The target was a plasmid-derived single-stranded DNA-binding protein from *Dyadobacter*, and the chain shown may be one domain of it. Proteins of this family coat and protect exposed single-stranded DNA. The binder was an antibody Fv, a paired heavy and light variable domain. Structures here were modelled, and whether each change helped, hurt or left binding alone was likewise a computed judgement, not a measurement.

Target sequence: MQNLTIIGNLGDDAKQVDLKDWKPFLAFSVACTRKNKAGESLTQWYNCRTSNLALLEHLTKGKKLHISGRPDFSTFTDKDGEAKVSVNISVDRIDLI

Starting binder, heavy then light chain: VH: EVQLVESGGGLVQPGGSLRLSCAASGYTFTDYPIHWVRQAPGKGLEWIGGINLEYDRIIFSPKFKGRFTISADTSKNTAYLQMNSLRAEDTAVYYCAREEGEGSLAYWGQGTLVTVSS VL: DIQMTQSPSSLSASVGDRVTITCRASSSDFLLDVHWYQQKPGKAPKLLIYSYNTLASGVPSRFSGSRSGTDFTLTISSLQPEDFATYYCQQSLFGVTFGQGTKVEIK

The two are predicted to dock like this:
């Protein structure tokens, strides 16, 4: 079993996805910001999905969330050609704070 | 051999109704979603909606929800598109297509022409 | 609500030319993916590329796909006479949306 727990803010309104797996779910991204030893802000983005469709109208840009779920990691190349890791969470629990 | 054959197109007056059929063969019908896509003369492709019988799910483009319905008869390996309150802008070739996954449409029928005209 | 904008809308090229068609998504999403279709006059569309860069069965290797951010690209490395067609991109994350199409004409 793998579990990842985060507290962060929605980057944009959640959107309903109907076709990926034909089981509809909400997709949204959560930003977690911390400071490094030099005092610089570092933001980690988490790509989240939840099957709780009733949350669509509540998961709006800027909302603060406590999320736990099952992580999955994938790679992509950003616009500058750099390899990056996408951190994906299949949400088991969401609390709006 | 996977085959999809659309039928039921024709001439219909505005405000009328028409039911299109998509007869499928060469595979287990309930294992793959069927989508409906139309193309007005000289125009691009426009998705209408789809049906996935494995999960008992039907999805629609918001543009067509309420006027069009999608159904299937598994005993006949046939999907249906019921079109109501037809308008001139609904004139198009209507295709059915089988999804292979992630919304990719690998198998298409030949299309059936629907003409909505006074 | 994702729009897919193709460029160019049409192009003319000679046999043997390298042809590039771009499809831009109106917004980014981590699940976003794009498929490419070829359509010849009077025929149904044919799947060329799925998952932005995987060739469909039977598709010649001169076709390729790539992605950079929200920009998806279809490339024909050496245009052949049978490649005269209209090309469409398609996303399928938030319903299905097709690009408006790119007509490729042989000079």
């Amino acid at each position: 079993m793998q579990n990842l727990t985060i507290i962060g803010n929605l980057g944009d309104d959640a959107k309903q996805v109907d076709l990926k797996d034909w089981k509809p779910f909400l997709a949204f991204s959560v930003a977690c910001t911390r400071k490094n030893k030099a005092g610089e802000s570092l933001t980690q983005w988490y790509n989240c999905r939840t099957s709780n469709l009733a949350l669509l109208e509540h998961l709006t840009k800027g909302k603060k969330l406590h999320i736990s779920g099952r992580p999955d990691f994938s790679t992509f190349t950003d616009k500058d050609g750099e390899a990056k890791v996408s951190v994906n969470i299949s949400v088991d629990r969401i609390d709006l704070i | 051999e996977v085959q999809l054959v659309e039928s039921g197109g024709g001439l219909v007056q505005p405000g009328g109704s028409l039911r299109l059929s998509c007869a499928a063969s060469g595979y287990t019908f309930t294992d793959y979603p069927i989508h409906w896509v139309r193309q007005a003369p000289g125009k691009g492709l426009e998705w209408i909606g789809g049906i996935n019988l494995e999960y008992d799910r039907i999805i629609f483009s918001p543009k067509f929800k309420g006027r069009f319905t999608i159904s299937a008869d598994t005993s006949k390996n046939t999907a249906y598109l019921q079109m109501n309150s037809l308008r001139a802008e609904d004139t198009a070739v209507y295709y059915c297509a089988r999804e292979e996954g992630e919304g990719s449409l690998a198998y298409w029928g030949q299309g059936t022409l629907v003409t909505v005209s006074s | 609500d994702i729009q897919m904008t193709q460029s160019p809308s049409s192009l003319s090229a000679s046999v043997g030319d390298r042809v590039t068609i771009t499809c831009r998504a109106s917004s980014s999403d981590f699940l976003l993916d794009v498929h490419w279709y070829q359509q010849k006059p009077g025929k149904a569309p044919k799947l060329l590329i799925y998952s932005y860069n995987t060739l469909a069965s039977g598709v010649p290797s001169r076709f390729s796909g790539s992605r950079s951010g929200t920009d998806f690209t279809l490339t024909i490395s050496s245009l052949q006479p049978e490649d005269f067609a209209t090309y469409y991109c398609q996303q399928s994350l938030f319903g299905v949306t097709f690009g408006q199409g790119t007509k490729v004409e042989i000079k």

Binder residues carry the prefix H: or L: and are numbered sequentially along each chain; residues called "target" belong to the DNA-binding protein. The site combined strand residues (target K15 to V17, F25 to S29 and N47 to R49) with the loop from target D18 to P24. It offered a large aromatic side chain, W22, a greasy strand surface, and several positive charges with two acids, D18 and D21, among them.

In the starting model the heavy chain gathered around target W22 through H:P33, H:H35, H:N52, H:Y55, H:R57 and H:I59, with a hydrogen bond from H:E99. H:E102 paired with target K20. The light chain covered the strands: L:F30 on target N47 and C48, L:L31 on F25, L:F94 on K15 to V17, and L:V96 on L19. This was the first current lead.

## Variant 1: H:E102P, L:F30P, L:L31V, L:F94G

So here's the deal with the variant carrying H:E102P, L:F30P, L:L31V and L:F94G: it was predicted to bind the target worse. In the lead, H:E102 made a salt bridge with target K20, though close to the like-charged D21, while the three light-chain residues covered the strands. The model placed none of the replacements dependably. Proline and glycine have little side chain to offer where phenylalanine had been, which may have contributed, but the four substitutions could not be separated. The lead stood.

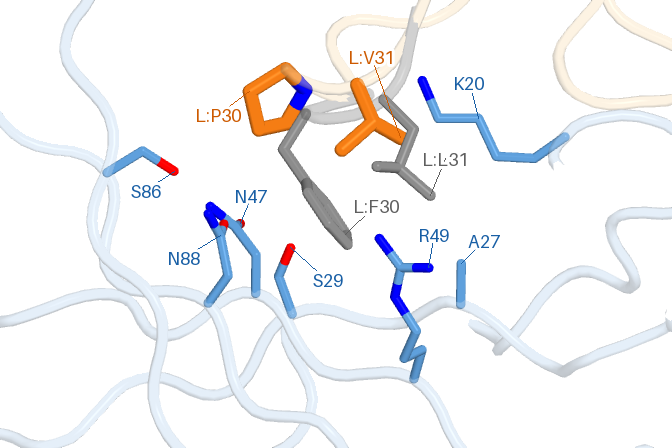
Close-up of L:F30P and L:L31V laid onto the earlier design's pose, with the old side chains gray, the new ones orange, and target residues including K20, A27 and N47 blue. These views use one predicted model apiece and draw its polar contacts as dashes; the description keeps to bonds found in a majority of the models.

## Variant 2: H:H35V, H:N52Q, H:E102W, L:F30L

Under H:H35V, H:N52Q, H:E102W and L:F30L, the predicted affinity of this binder moved downward. H:H35 had rested on target L19 and W22, H:N52 on W22, and L:F30 on N47 and C48, while H:E102 held its charge pair with K20. No reliable arrangement emerged for the new side chains. Tryptophan cannot replace glutamate's negative charge beside a lysine, a possible part of the loss, but no single substitution could be blamed. The lead was kept.

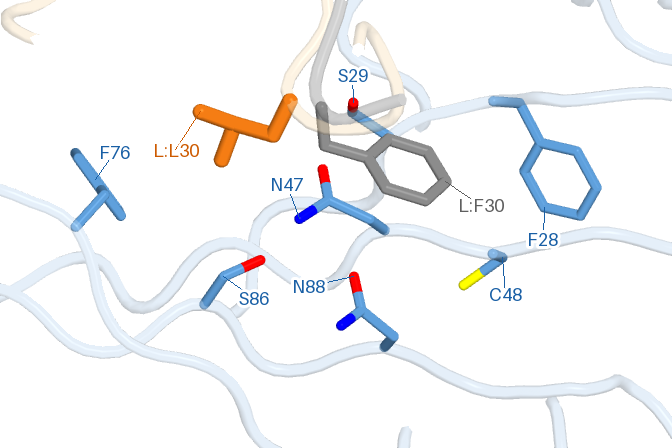
Close-up of L:F30L, with target residues including F28, N47 and C48.

## Variant 3: L:L31V

What the L:L31V variant did to predicted binding, relative to the current lead, was essentially nothing. L:L31 had packed against target F25; the valine made no lasting contact, and neighbouring L:F30 also let go of target N47. Valine is shorter than leucine, which probably explains the lost reach. That the prediction held level suggests the leucine contact contributed little by itself. With no gain, the substitution was not carried forward.

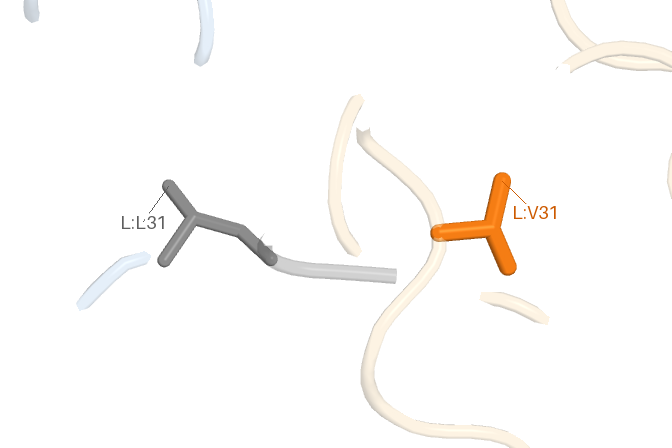
Close-up of L:L31V, with the old binder laid onto the new pose and no target residue close enough to be drawn.

## Variant 4: L:F30N

The binder with L:F30N was expected to bind the target less avidly than the current lead. L:F30 had laid an aromatic ring on target N47 and C48, and the model gave asparagine no trustworthy position there. This substitution stood alone, so the predicted loss belonged to it. Asparagine is smaller and polar, and probably could not replace the ring's nonpolar surface. L:F30 stayed.

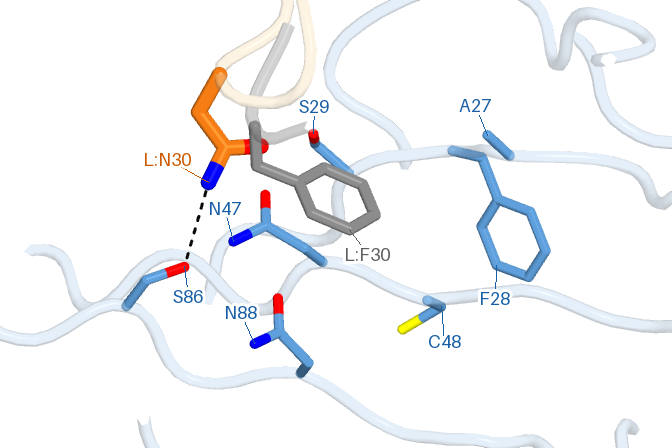
Close-up of L:F30N, with target residues including A27, F28, N47 and C48.

## Variant 5: H:E99Q, H:E102K, L:L31Y, L:S92N

The variant with H:E99Q, H:E102K, L:L31Y and L:S92N — drop; it was predicted to bind the target worse. The lead had used H:E99 for a hydrogen bond to target W22, H:E102 for the salt bridge with K20, and L:L31 against F25; L:S92 only grazed L19 and K20. None of these contacts was replaced by one the model could vouch for. H:E102K put a positive charge where a negative one had faced a lysine, a plausible cost, though four changes came at once. The lead was unchanged.

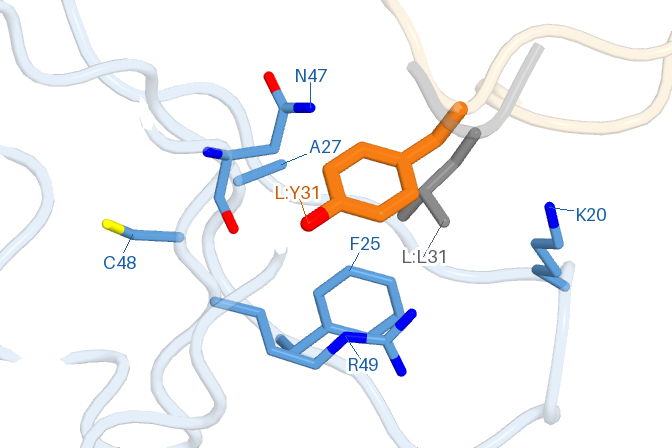
Close-up of L:L31Y, with target residues including K20, F25, A27 and R49.

## Variant 6: H:Y55I, H:I59Y

So here's the deal with the H:Y55I and H:I59Y variant: it was predicted to bind the target worse. H:Y55 had covered target W22 and K23, and H:I59 had sat against D18, L19 and W22. Once exchanged, neither position had a pose worth trusting. The bulkier tyrosine at H:59 may have fitted poorly in a spot that had held isoleucine, but the pair was tested together and the cause remained open. Neither substitution was kept.

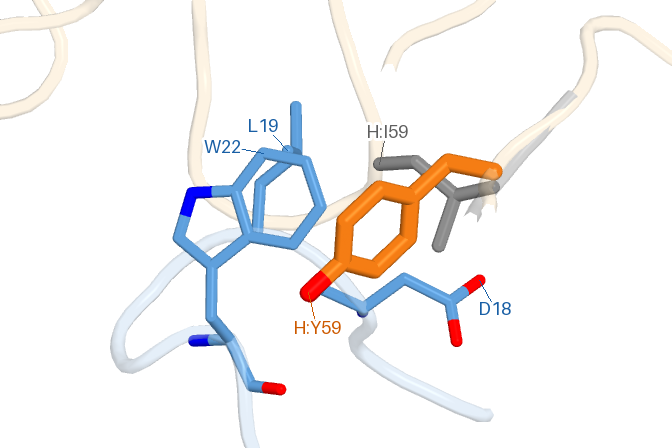
Close-up of H:I59Y laid onto the earlier design's pose, with target residues D18, L19 and W22.

## Variant 7: H:E102Y, L:L31M

Under H:E102Y and L:L31M, the predicted affinity of this binder moved downward. The first substitution gave up the salt bridge with target K20; the second swapped one nonpolar side chain for a longer, more flexible one near target F25. The model was unsure where either new residue went. Losing the charge pair may have mattered, but the two effects were not separated. The lead remained as before.

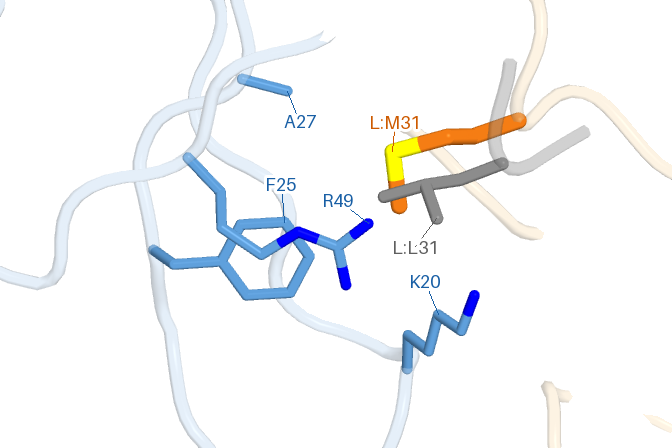
Close-up of L:L31M, with target residues K20, F25, A27 and R49.

## Variant 8: L:V96L

What the L:V96L variant did to predicted binding, relative to the current lead, was essentially nothing. Valine had packed on target L19, and leucine did the same. Elsewhere, H:I59 lost its contact with target D18. The two side chains are both nonpolar and close in size, which probably accounts for the even result. Valine was retained.

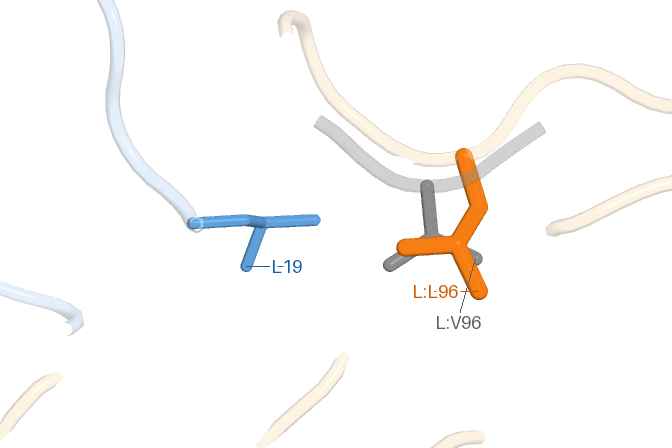
Close-up of L:V96L, with target residue L19.

## Variant 9: H:Y55D

The binder with H:Y55D was expected to bind the target as avidly as the current lead. H:Y55 had packed on target W22 and K23, whereas the aspartate held no consistent contact. Several other heavy-chain residues also covered W22, so the loss of one may have been tolerable. The substitution was not carried forward.

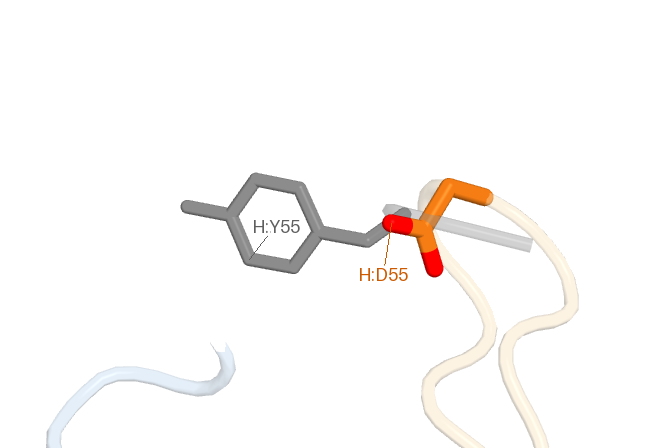
Close-up of H:Y55D, with the old binder laid onto the new pose and no target residue close enough to be drawn.

## Variant 10: H:I59L, H:E102Y, L:D29N, L:L31M

The variant with H:I59L, H:E102Y, L:D29N and L:L31M — keeper; it was predicted to bind the target far better. H:L59 preserved the contacts with target D18, L19 and W22. H:Y102 packed on K20 without the old salt bridge. L:D29 had only brushed A27, but L:N29 packed on K15 and A27 and hydrogen-bonded to the A27 backbone. L:M31 reached V17, K20, F25 and A27, and L:F30 gained F28.

H:E102Y and L:L31M had fared worse without the other two, so H:I59L, L:D29N or both seemed necessary to the gain. Removing a negative charge at L:29 also left a neutral side chain near target K15, so the new contacts looked a likelier reason than charge. All four substitutions entered the new current lead.

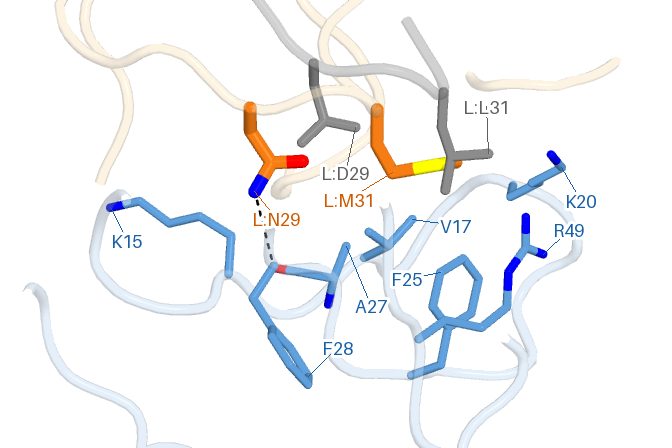
Close-up of L:L31M and L:D29N, with target residues including K15, V17, F25 and A27.

## Variant 11: H:L59A, L:S28F, L:F94Y, L:G95S

So here's the deal with the H:L59A, L:S28F, L:F94Y and L:G95S variant: it was predicted to bind the target far worse. H:L59 had packed on target D18, L19 and W22, and L:F94 on K15 and V17. L:S28 and L:G95 had made only marginal contacts, with D12 and with D18 and L19. The model could not settle the replacements. Alanine keeps little of leucine's nonpolar bulk, a likely contributor, though the combination hid each share. The lead was untouched.

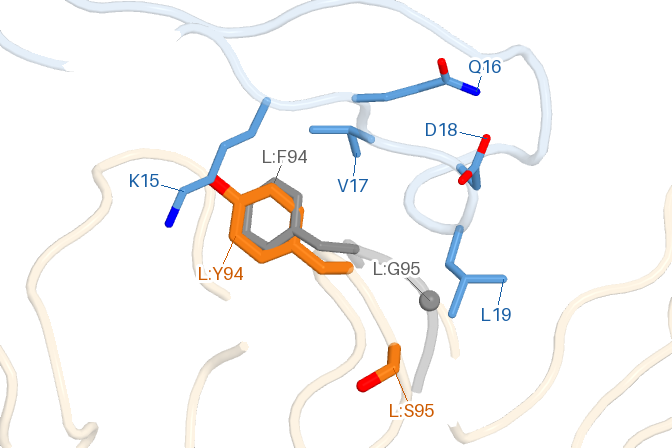
Close-up of L:F94Y and L:G95S, with target residues K15, Q16, V17, D18 and L19.

## Variant 12: H:N52F, L:L93V

Under H:N52F and L:L93V, the predicted affinity of this binder moved sharply downward. H:N52 had contacted target W22. L:L93 had packed on V17, L19 and K20, while its backbone hydrogen-bonded with the backbone of D18. Neither new side chain was placed with any certainty. Phenylalanine is much larger than asparagine and may have crowded its surroundings, but L:L93V could equally have contributed. Both were set aside.

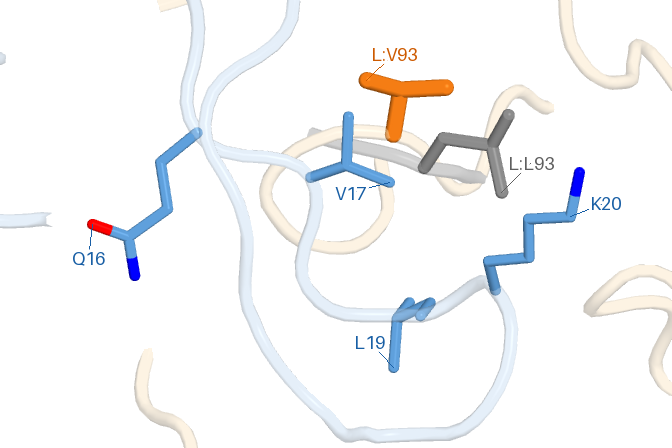
Close-up of L:L93V laid onto the earlier design's pose, with target residues Q16, V17, L19 and K20.

## Variant 13: H:P33N

What the H:P33N variant did to predicted binding, relative to the current lead, was reduce it greatly. H:P33 had packed on target W22, and the asparagine found no credible position. As the only change, it carried the whole predicted loss. A polar side chain probably suited the broad aromatic surface of W22 less well than proline. H:P33 was kept.

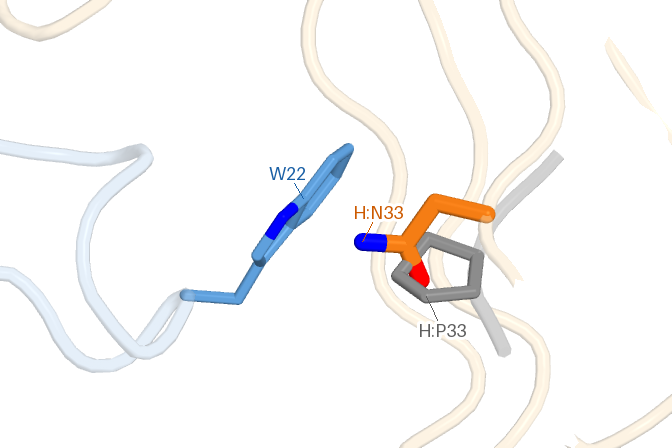
Close-up of H:P33N, with target residue W22.

## Variant 14: H:N52S, H:Y102K

The binder with H:N52S and H:Y102K was expected to bind the target more avidly than the current lead. H:S52 still packed on target W22 despite being smaller. H:K102 only skimmed L19 and K20, where H:Y102 had packed on K20, and L:L93 lost V17. These contacts did not explain the gain, particularly with a lysine now near target K20, and the two substitutions were not separated. Both were carried forward.

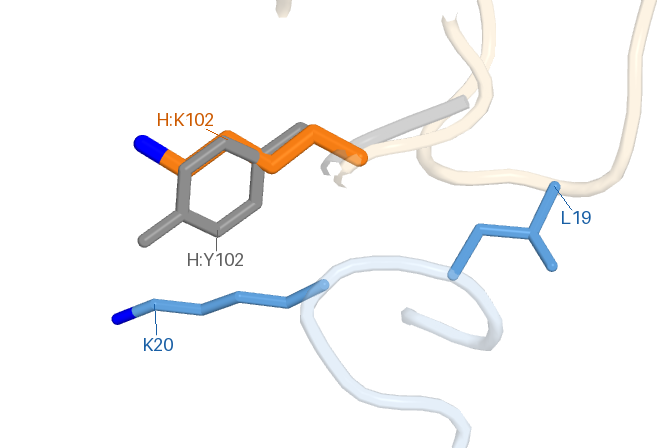
Close-up of H:Y102K, with target residues L19 and K20.

## Variant 15: L:F94E

The L:F94E variant — keeper; it was predicted to bind the target better. L:F94 had packed on target K15, Q16 and V17; L:E94 touched K15 and Q16 only lightly. L:S92 gained L19, while H:Y55 lost D21 and L:L93 lost backbone hydrogen bonds with D18 and L19. On contacts alone this looked like a loss. A negative charge near target K15 may have compensated, though no salt bridge was modelled. L:E94 joined the lead.

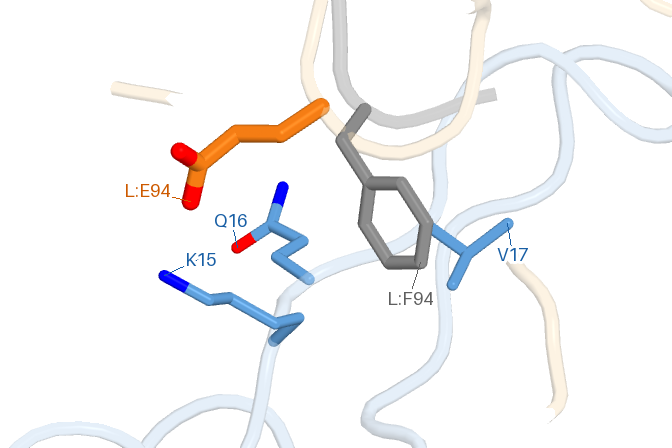
Close-up of L:F94E, with target residues K15, Q16 and V17.

## Variant 16: H:E99V

So here's the deal with the H:E99V variant: it was predicted to bind the target far worse. H:E99 had hydrogen-bonded to target W22, and valine's placement was unresolved. Valine's nonpolar side chain cannot make that hydrogen bond, the likeliest reason for the loss. With nothing else changed, the result pointed directly to H:E99, which stayed.

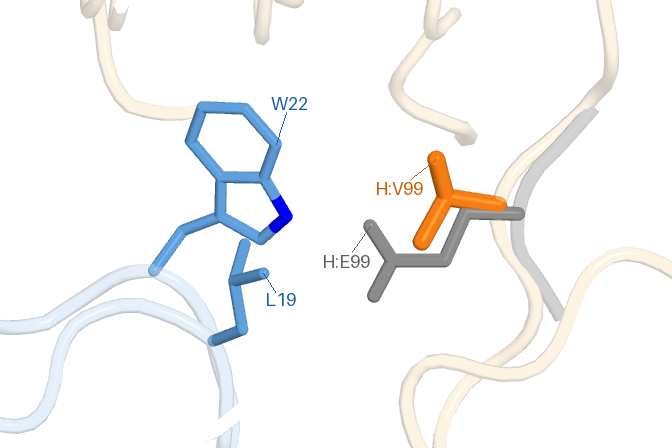
Close-up of H:E99V laid onto the earlier design's pose, with target residues L19 and W22.

## The resulting design

The overall best was the lead that included L:F94E, predicted to bind far better than the starting binder. It combined H:N52S, H:I59L, H:E102K, L:D29N, L:L31M and L:F94E.

Final binder, heavy then light chain: VH: EVQLVESGGGLVQPGGSLRLSCAASGYTFTDYPIHWVRQAPGKGLEWIGGISLEYDRILFSPKFKGRFTISADTSKNTAYLQMNSLRAEDTAVYYCAREEGKGSLAYWGQGTLVTVSS VL: DIQMTQSPSSLSASVGDRVTITCRASSSNFMLDVHWYQQKPGKAPKLLIYSYNTLASGVPSRFSGSRSGTDFTLTISSLQPEDFATYYCQQSLEGVTFGQGTKVEIK

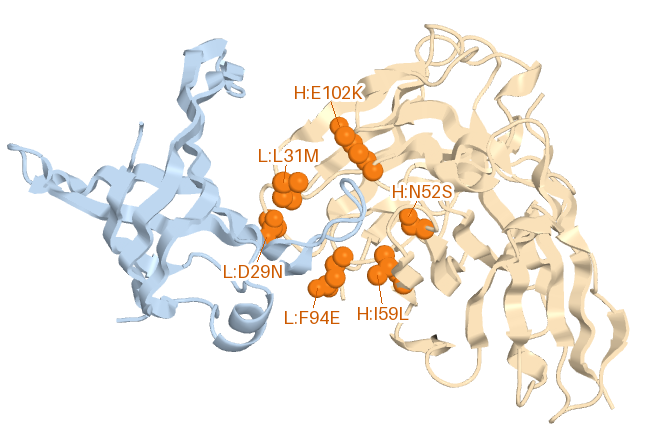
The whole final complex, with the target pale blue, the binder pale orange, and the side chains that differ from the start shown as orange spheres.

## What this target wants from a binder

The predictions favored a heavy chain built around target W22. H:P33 called for a compact nonpolar residue and H:E99 for a hydrogen-bonding acid; single substitutions at each brought large predicted losses. H:59 appeared to want leucine or isoleucine against target D18, L19 and W22, since tyrosine and alanine appeared only in losing combinations. H:52 accepted serine, while glutamine and phenylalanine occurred in poorer combinations. H:55 was more forgiving, as aspartate alone changed little.

On the light chain, L:F30 favored an aromatic ring over target F28, N47 and C48; asparagine alone was worse. L:N29 and L:M31 added strand contacts in a successful combination, though their separate shares were unknown. L:E94 suited the neighbourhood of target K15, and L:96 tolerated either valine or leucine.

H:102 depended on its partners: tyrosine and lysine each appeared in both better and worse combinations, so no fixed rule was justified. The predictions advised against polar replacements at H:P33 or L:F30, against losing the hydrogen bond from H:E99, and against judging a substitution by its number of contacts alone.